# Side-chain swaps in a minibinder against a Nonomuraea Uma2 family endonuclease

The starting design is a 70-residue, six-stranded minibinder that lies against a Uma2 family endonuclease from Nonomuraea. Structures and binding changes alike come from computer prediction, not from laboratory measurement.

Target: MATIEPKSESAADEPTTGRTVLPGAPPFTADDLLKFPDDGNRYELCNGSLLVSPAPTKLHQLVLYQLQRILDEAAPPELVLLSAVNLRVSDQDLYIPDFVVATEESLHTDELMFSPDELLLAVEVGSPSTSMRDEGLKTLAYAKAGIPGYWRIELAEEPTLYAYELTGDKYDPPAAYKAGSVAHLTTPFPVGFDPAELIRGRR

Starting design: GLEIEFSFTRDSIQIILDDTDGNEVEVLSVEKEVDEDPDSNVFVVTVIFRLGGGVWTLTIDSDGNYLLMQ

Folding the sequences together gives this model.
């Protein structure tokens, strides 16, 4: 057992805590995920490395609800909009994108898992700390998997939407849309909305 | 298996790494990286450790998300 002591002493705030017991160490595979604890965490694999996320916040849930509502108004009837789906890219690449746009036909291929060729858009909702942690690992992974569109929504005080579009096996530099102005997006279909709408309650 | 437990406050960081099979976990380095905005409480802690002949990197952000890689 190794314990890392605090750098400074404080009795200030309630701690941010987490705990898990893993069935080994990286690299992990899909079979290893079957052995992971059912503890409320999300477990994802990126090239055998493990990404662990706690249960989503209320704000995260609100963003996904608003995104579903906004996109559903504009979506063509042959597309489906789903939250928190399982995406299998390889035996060592298993993700849970926060939101996807997929073809209706993809609902009939595999009961549990999407493959990357079934997705038109993947969306990740994160924070500045999440960006510092992984430095774009999912961005690179989704591009290599061939997903045509990727939206990264960064929740600080106000949301910012970064819209990526695929050229070859890499995303182009993203278009950034800050809250306060209407974003006009064309991939995966024409839709316009102000990112500020993603954190507004009903009304 | 590998037990990972953490507790963060504004002024303190505690991370416990333990192999439940009794193998030694050797911490090689600990680094804290803070957001450039001085009003931000965003940070990331990176721990490099050895276990069972391998070296791994554990990165934990201030929201409790983490990345474990070889």
């Amino acid at each position: 057992m190794a314990t890392i002591e605090p750098k400074s002493e404080s009795a200030a705030d309630e701690p941010t805590t987490g705990r898990t017991v893993l069935p080994g160490a990286p690299p992990f595979t899909a079979d290893d995920l079957l052995k992971f604890p059912d503890d409320g965490n999300r477990y994802e694999l990126c090239n055998g490395s493990l990404l662990v996320s706690p249960a989503p916040t209320k704000l995260h849930q609100l963003v996904l609800y608003q995104l579903q509502r906004i996109l559903d108004e504009a979506a063509p009837p042959e597309l489906v909009l789903l939250s928190a789906v399982n995406l299998r890219v390889s035996d060592q690449d298993l993700y849970i994108p926060d939101f996807v746009v997929a073809t209706e036909e993809s609902l009939h291929t595999d009961e549990l898992m999407f493959s990357p060729d079934e997705l038109l858009l993947a969306v990740e909702v994160g924070s500045p700390s999440t960006s510092m942690r992984d430095e774009g690992l999912k961005t690179l992974a989704y591009a290599k998997a061939g997903i045509p569109g990727y939206w990264r929504i960064e929740l600080a005080e106000e949301p910012t939407l970064y819209a990526y579009e695929l050229t070859g096996d890499k995303y182009d530099p993203p278009a950034a849309y800050k809250a306060g102005s209407v974003a006009h997006l064309t991939t995966p279909f024409p839709v316009g909305f102000d990112p500020a709408e993603l954190i507004r309650g009903r009304r | 298996g590998l037990e990972i437990e953490f507790s963060f406050t504004r002024d303190s960081i505690q991370i416990i790494l333990d192999d439940t099979d009794g193998n030694e976990v050797e911490v090689l380095s600990v680094e804290k990286e803070v957001d450039e905005d001085p009003d931000s409480n965003v940070f990331v802690v990176t721990v490099i450790f050895r276990l069972g002949g391998g070296v791994w990197t554990l990165t934990i952000d201030s929201d409790g998300n983490y990345l474990l890689m070889q």

Binder strand 1 pairs with the target backbone from Thr16 to Leu22, strand 6 with target Leu50 and Val52, and strand 2 with the target's N-terminus. The binder's sheet and loops also meet a helical target patch that includes Ser129, Met132 and Arg133. Each candidate makes one swap in the incumbent, the best binder design so far.

## p.Ser12Tyr

Binder Ser12, on strand 2, grazes target Ser8. With tyrosine, predicted affinity decreases. The ring only brushes target Pro6 and Ser8, so it may add bulk without finding a surface to fit.

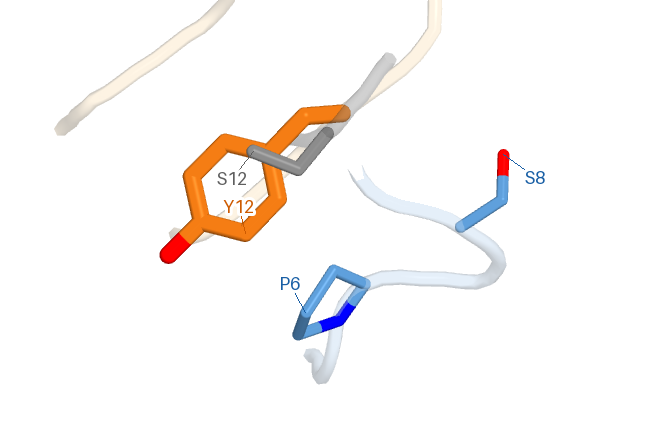
The p.Ser12Tyr swap beside target Pro6 and Ser8, with the old side chain gray, the new one orange and target residues blue. The close-ups each come from a single predicted structure, whose polar contacts are dashed; the text goes by what most predictions agree on, which may be fewer bonds.

## p.Thr59Tyr

On strand 5, binder Thr59 rests against target Arg133. The tyrosine candidate is level with the incumbent by the score. Its ring meets the same arginine while binder Asn65 and Leu67 lose touch with it, which suggests an even trade.

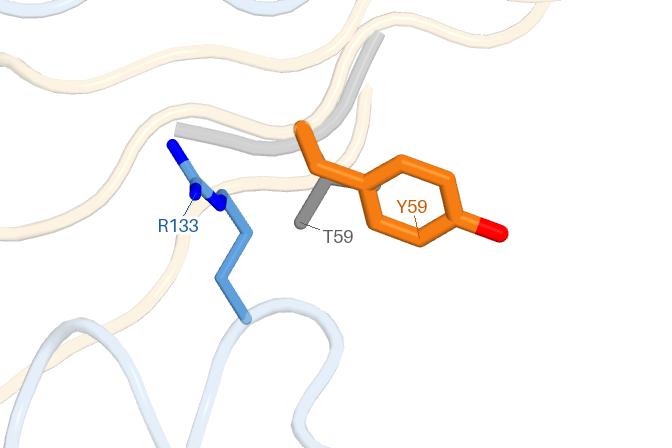
The p.Thr59Tyr swap beside target Arg133.

## p.Ile15Val

Binder Ile15, on strand 2, lies against target Ile4 and pairs with its backbone. The calculation disfavors valine. The shorter residue loses both interactions and only skims target Ala2, although those losses need not be the cause.

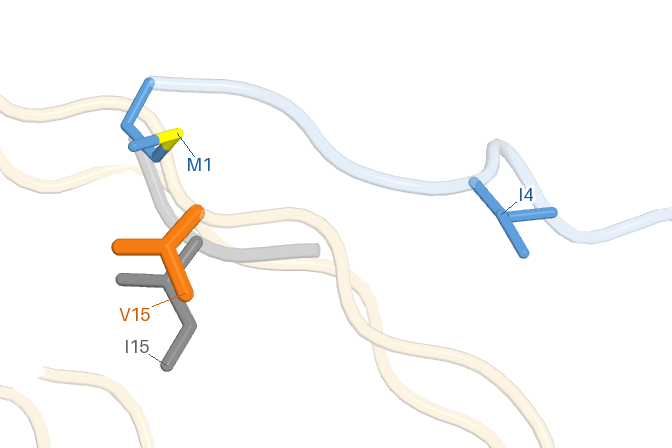
The p.Ile15Val swap with target Met1 and Ile4.

## p.Asn65Leu

Binder Asn65, on strand 6, hydrogen-bonds to target Ser53 and contacts target Arg133. Leucine is inferior by the score. It sits against target Leu51 and Ser53, but its hydrocarbon side chain cannot form the hydrogen bond, a likely cost despite a new salt bridge from binder Asp61 to target Arg133.

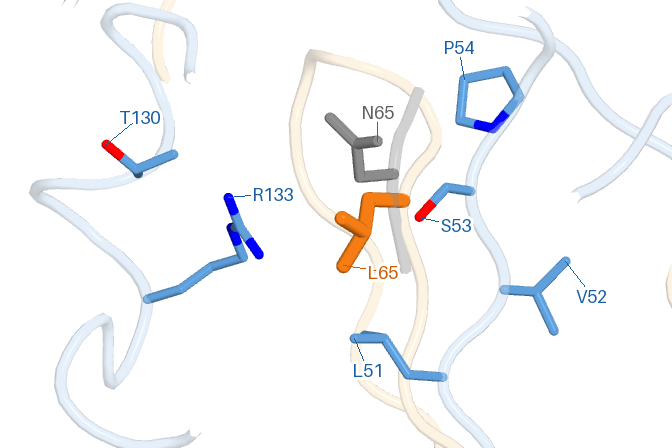
The p.Asn65Leu swap with target Leu51, Ser53 and Arg133.

## p.Phe6Pro

In strand 1, binder Phe6 contacts target Thr17 and Gly18 and pairs with the glycine's backbone. Predicted affinity is far lower with proline. That pairing disappears, as do the backbone bond from binder Phe8 to target Thr16 and the contact of binder Thr9 with target Pro15. Proline lacks an amide hydrogen and restricts the backbone, so it probably unzips this stretch of the paired strands.

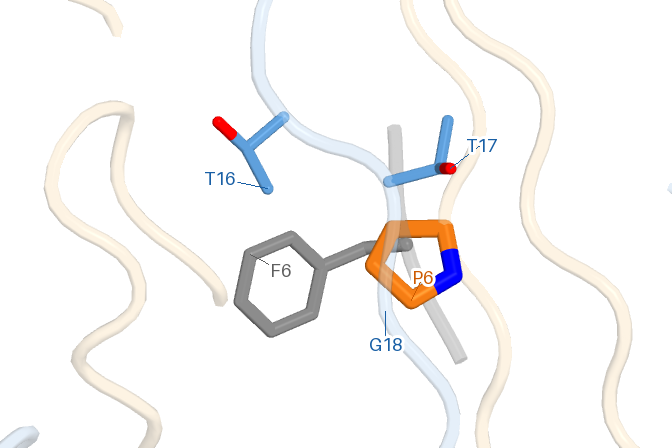
The p.Phe6Pro swap with target Thr16, Thr17 and Gly18.

## p.Phe8His

Further along strand 1, binder Phe8 shares a backbone hydrogen bond with target Thr16. Histidine leaves predicted affinity about the same. It holds no stable target contact, but binder Gln14, Leu17 and Val30 gain contacts near the target's N-terminus, which may compensate.

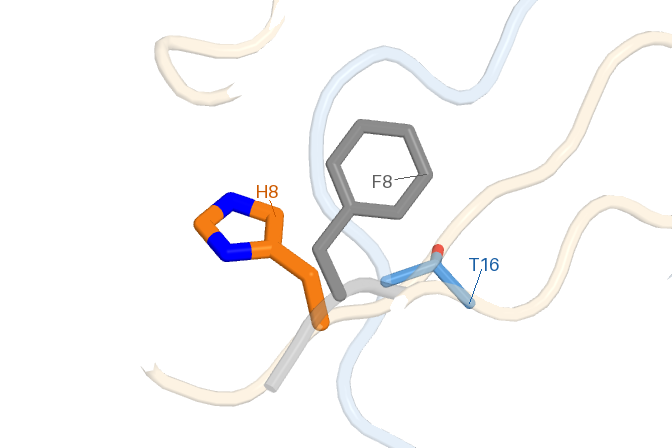
The p.Phe8His swap beside target Thr16.

## p.Ile4Leu

Binder Ile4, also on strand 1, pairs with the backbone of target Thr20. Leucine is disfavored by the calculation. It keeps the bond and adds contact with that threonine, and binder Glu5 gains a salt bridge to target Arg19, so the contacts do not explain the decline. Isoleucine's β-branched shape may support the strand better.

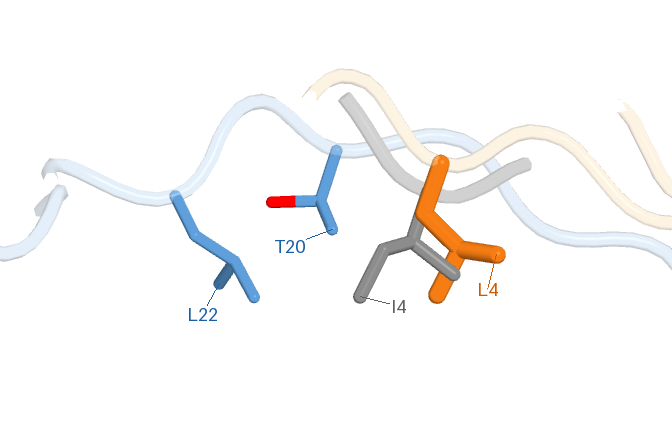
The p.Ile4Leu swap with target Thr20 and Leu22.

## p.Ile15Met

This swap replaces binder Ile15, the strand 2 partner of target Ile4, with flexible methionine. The calculation shows no clear preference. Methionine keeps no lasting target contact, so losing target Ile4 cannot alone explain valine's result. Side-chain volume within the binder may matter more here.

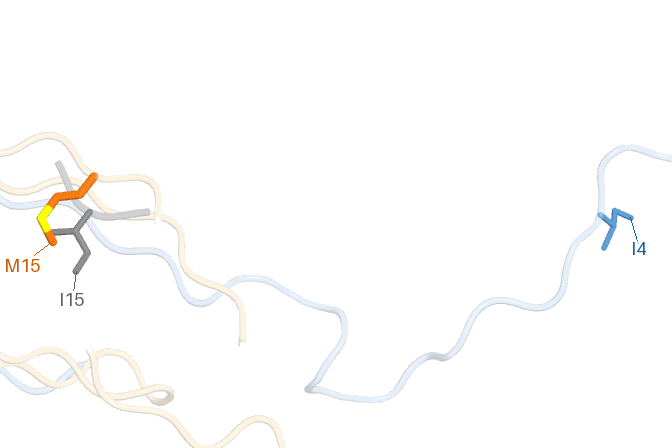
The p.Ile15Met swap beside target Ile4.

## p.Trp56Tyr

Binder Trp56, on strand 5, covers target Ala25 and Pro26 and hydrogen-bonds to the proline's backbone. Predicted affinity increases with tyrosine, and this candidate replaces the starting design as the incumbent. Tyrosine covers the same residues without the hydrogen bond. The smaller ring may fit this target loop more easily, though no added contact accounts for the gain.

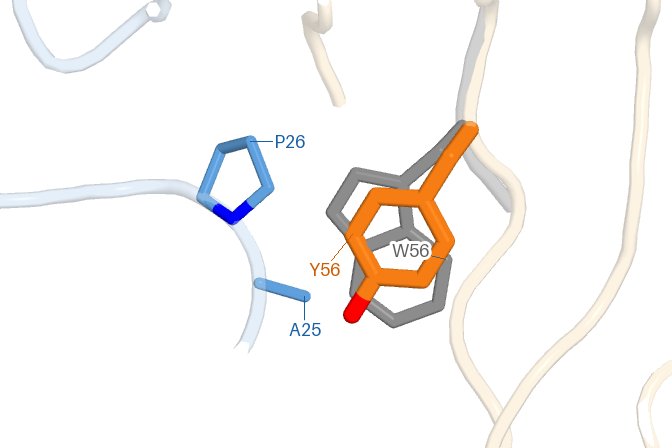
The p.Trp56Tyr swap with target Ala25 and Pro26.

## p.Phe8Leu

Binder Phe8, whose strand 1 backbone bonds to target Thr16, becomes leucine. The candidate is superior by the score and becomes the incumbent, carrying both Tyr56 and Leu8. The backbone bond persists, as it does not with histidine, but no contact is added. A smaller nonpolar side chain may simply sit more comfortably in the paired strand.

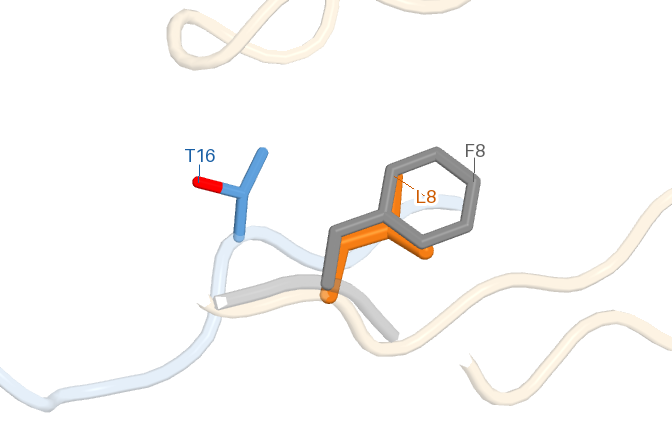
The p.Phe8Leu swap beside target Thr16.

## p.Phe43Trp

Binder Phe43, on strand 4, makes only glancing contact with target Thr16, Ser129 and Met132. Predicted affinity holds steady with tryptophan. The larger ring settles against target Thr16, apparently to little effect.

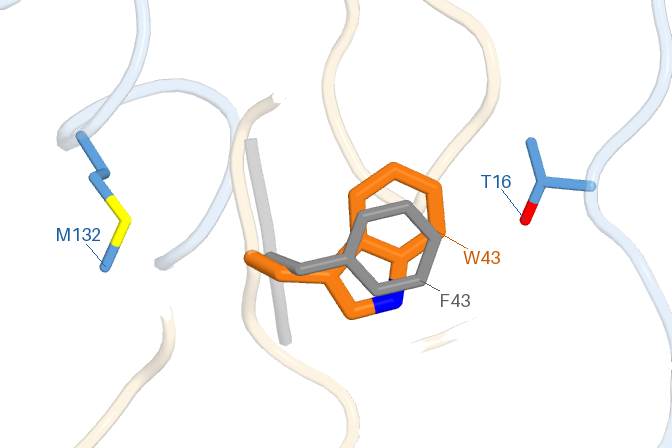
The p.Phe43Trp swap with target Thr16 and Met132.

## p.Val44Leu

Also on strand 4, binder Val44 leans on target Met132. Leucine roughly ties with the incumbent by the score. It reaches target Arg133 as well, suggesting that the helical patch accepts a longer aliphatic side chain without rewarding it.

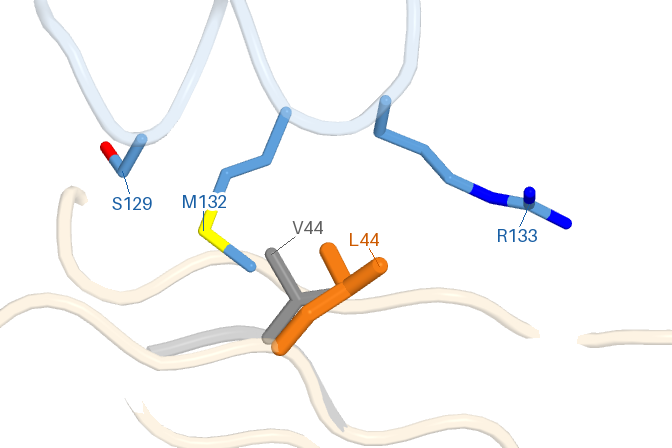
The p.Val44Leu swap with target Ser129, Met132 and Arg133.

## p.Val42Gln

From a loop, binder Val42 contacts target Pro128 and Ser129. Glutamine is neither favored nor disfavored by the calculation. It keeps these contacts and hydrogen-bonds to the serine's backbone and side chain. Such bonds may only repay the cost of removing water from the amide.

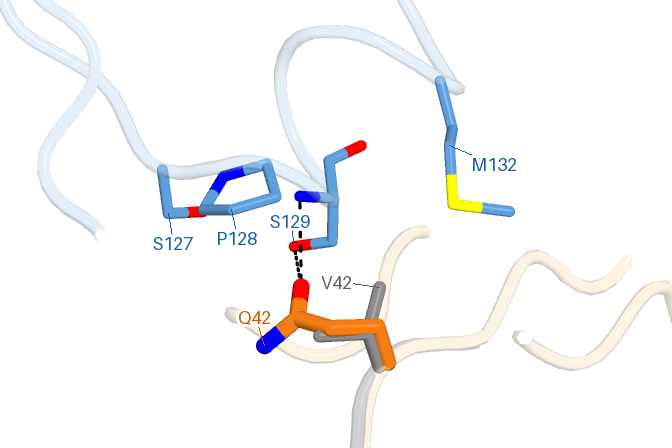
The p.Val42Gln swap with target Pro128 and Ser129.

## p.Asn65Arg

Binder Asn65, which bonds to target Ser53 and touches target Arg133 from strand 6, becomes arginine. Predicted affinity is essentially unchanged. Arginine keeps the hydrogen bond and reaches target Thr130, but approaches the like charge of target Lys138, and some binder contacts with the helical patch lapse. Set beside leucine, this suggests that bonding to target Ser53 is what matters here.

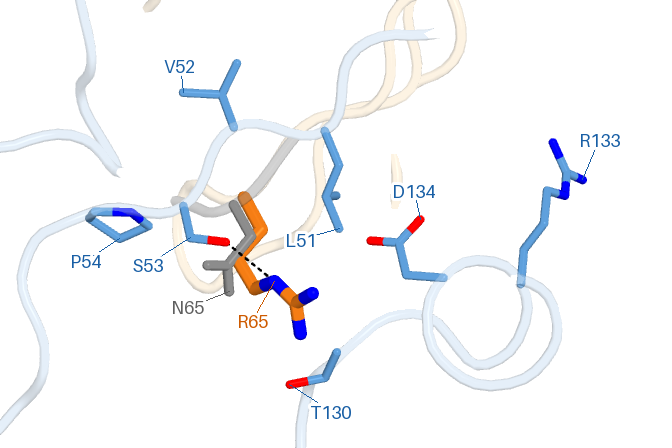
The p.Asn65Arg swap with target Ser53, Thr130 and Arg133.

## p.Asp11Gln

Binder Asp11 sits in a loop with no persistent target partner. The calculation rates glutamine about equally. It grazes target Asp13, which binder Thr9 now also contacts, but the position seems too peripheral for removing its charge to matter.

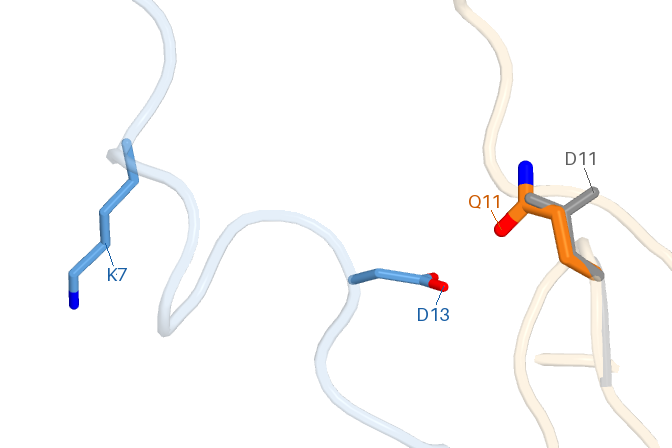
The p.Asp11Gln swap with target Lys7 and Asp13.

## p.Met69Phe

Near the end of strand 6, binder Met69 lightly brushes target Pro26 and Ser49. Phenylalanine yields similar predicted affinity. Its ring rests on target Ser49, a small polar residue that probably offers little hydrophobic surface, while binder Val42 loses contact with target Pro128.

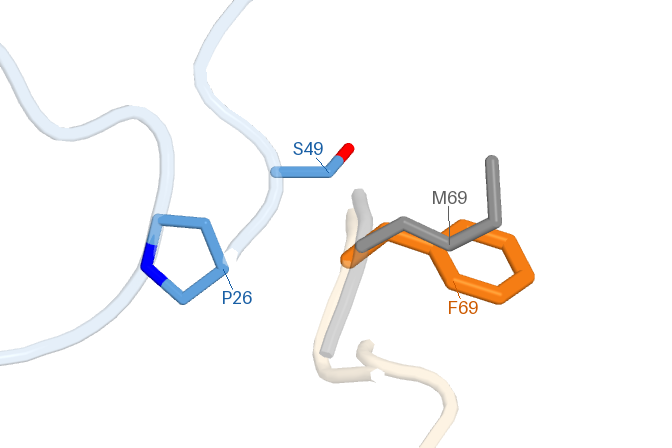
The p.Met69Phe swap with target Pro26 and Ser49.

## p.Tyr66Asn

Binder Tyr66, on strand 6, contacts target Thr20 and Val52 and pairs with the valine's backbone. Asparagine is comparable by the score. It retains both interactions with target Val52 and gains a backbone hydrogen bond to target Arg133, but loses target Thr20, and binder Asn65 sits less closely against target Ser53. Strand pairing appears more important here than the ring.

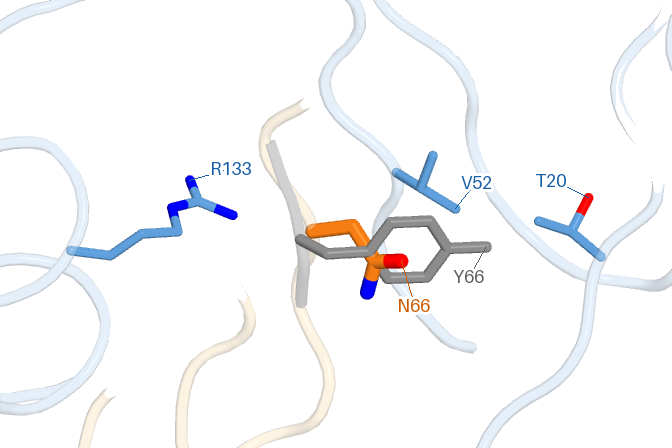
The p.Tyr66Asn swap with target Thr20, Val52 and Arg133.

## The design with p.Phe8Leu and p.Trp56Tyr

The best design overall carries these two swaps, and its predicted affinity is far higher than that of the start.

Final design: GLEIEFSLTRDSIQIILDDTDGNEVEVLSVEKEVDEDPDSNVFVVTVIFRLGGGVYTLTIDSDGNYLLMQ

Its interface is predicted with confidence. Binder strands 1 and 6 remain paired with the target, whereas the initial contacts with the target's N-terminus are no longer prominent.

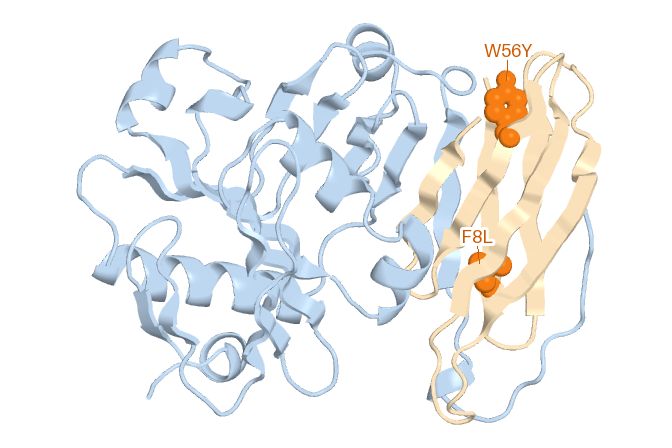
The final complex, with the target pale blue, the binder pale orange and the side chains of binder Leu8 and Tyr56 as orange spheres.

The predictions favor a binder that pairs with two target strands: binder positions 2, 4, 6 and 8 with target Leu22, Thr20, Gly18 and Thr16, and binder positions 66 and 68 with target Val52 and Leu50. Among the binder residues compared, they prefer isoleucine at 4, leucine at 8, isoleucine or methionine at 15, tyrosine at 56 against target Ala25 and Pro26, and a polar side chain at 65 that can bond to target Ser53. Binder positions 42, 44, 59, 61, 63 and 67 cover the helical patch, where larger residues at the first three bring no predicted benefit.

The binder residue most to avoid is proline at 6, within the paired strand. The predictions also disfavor leucine at 4 or 65, valine at 15 and tyrosine at 12, and extra contacts alone are no sign of higher predicted affinity.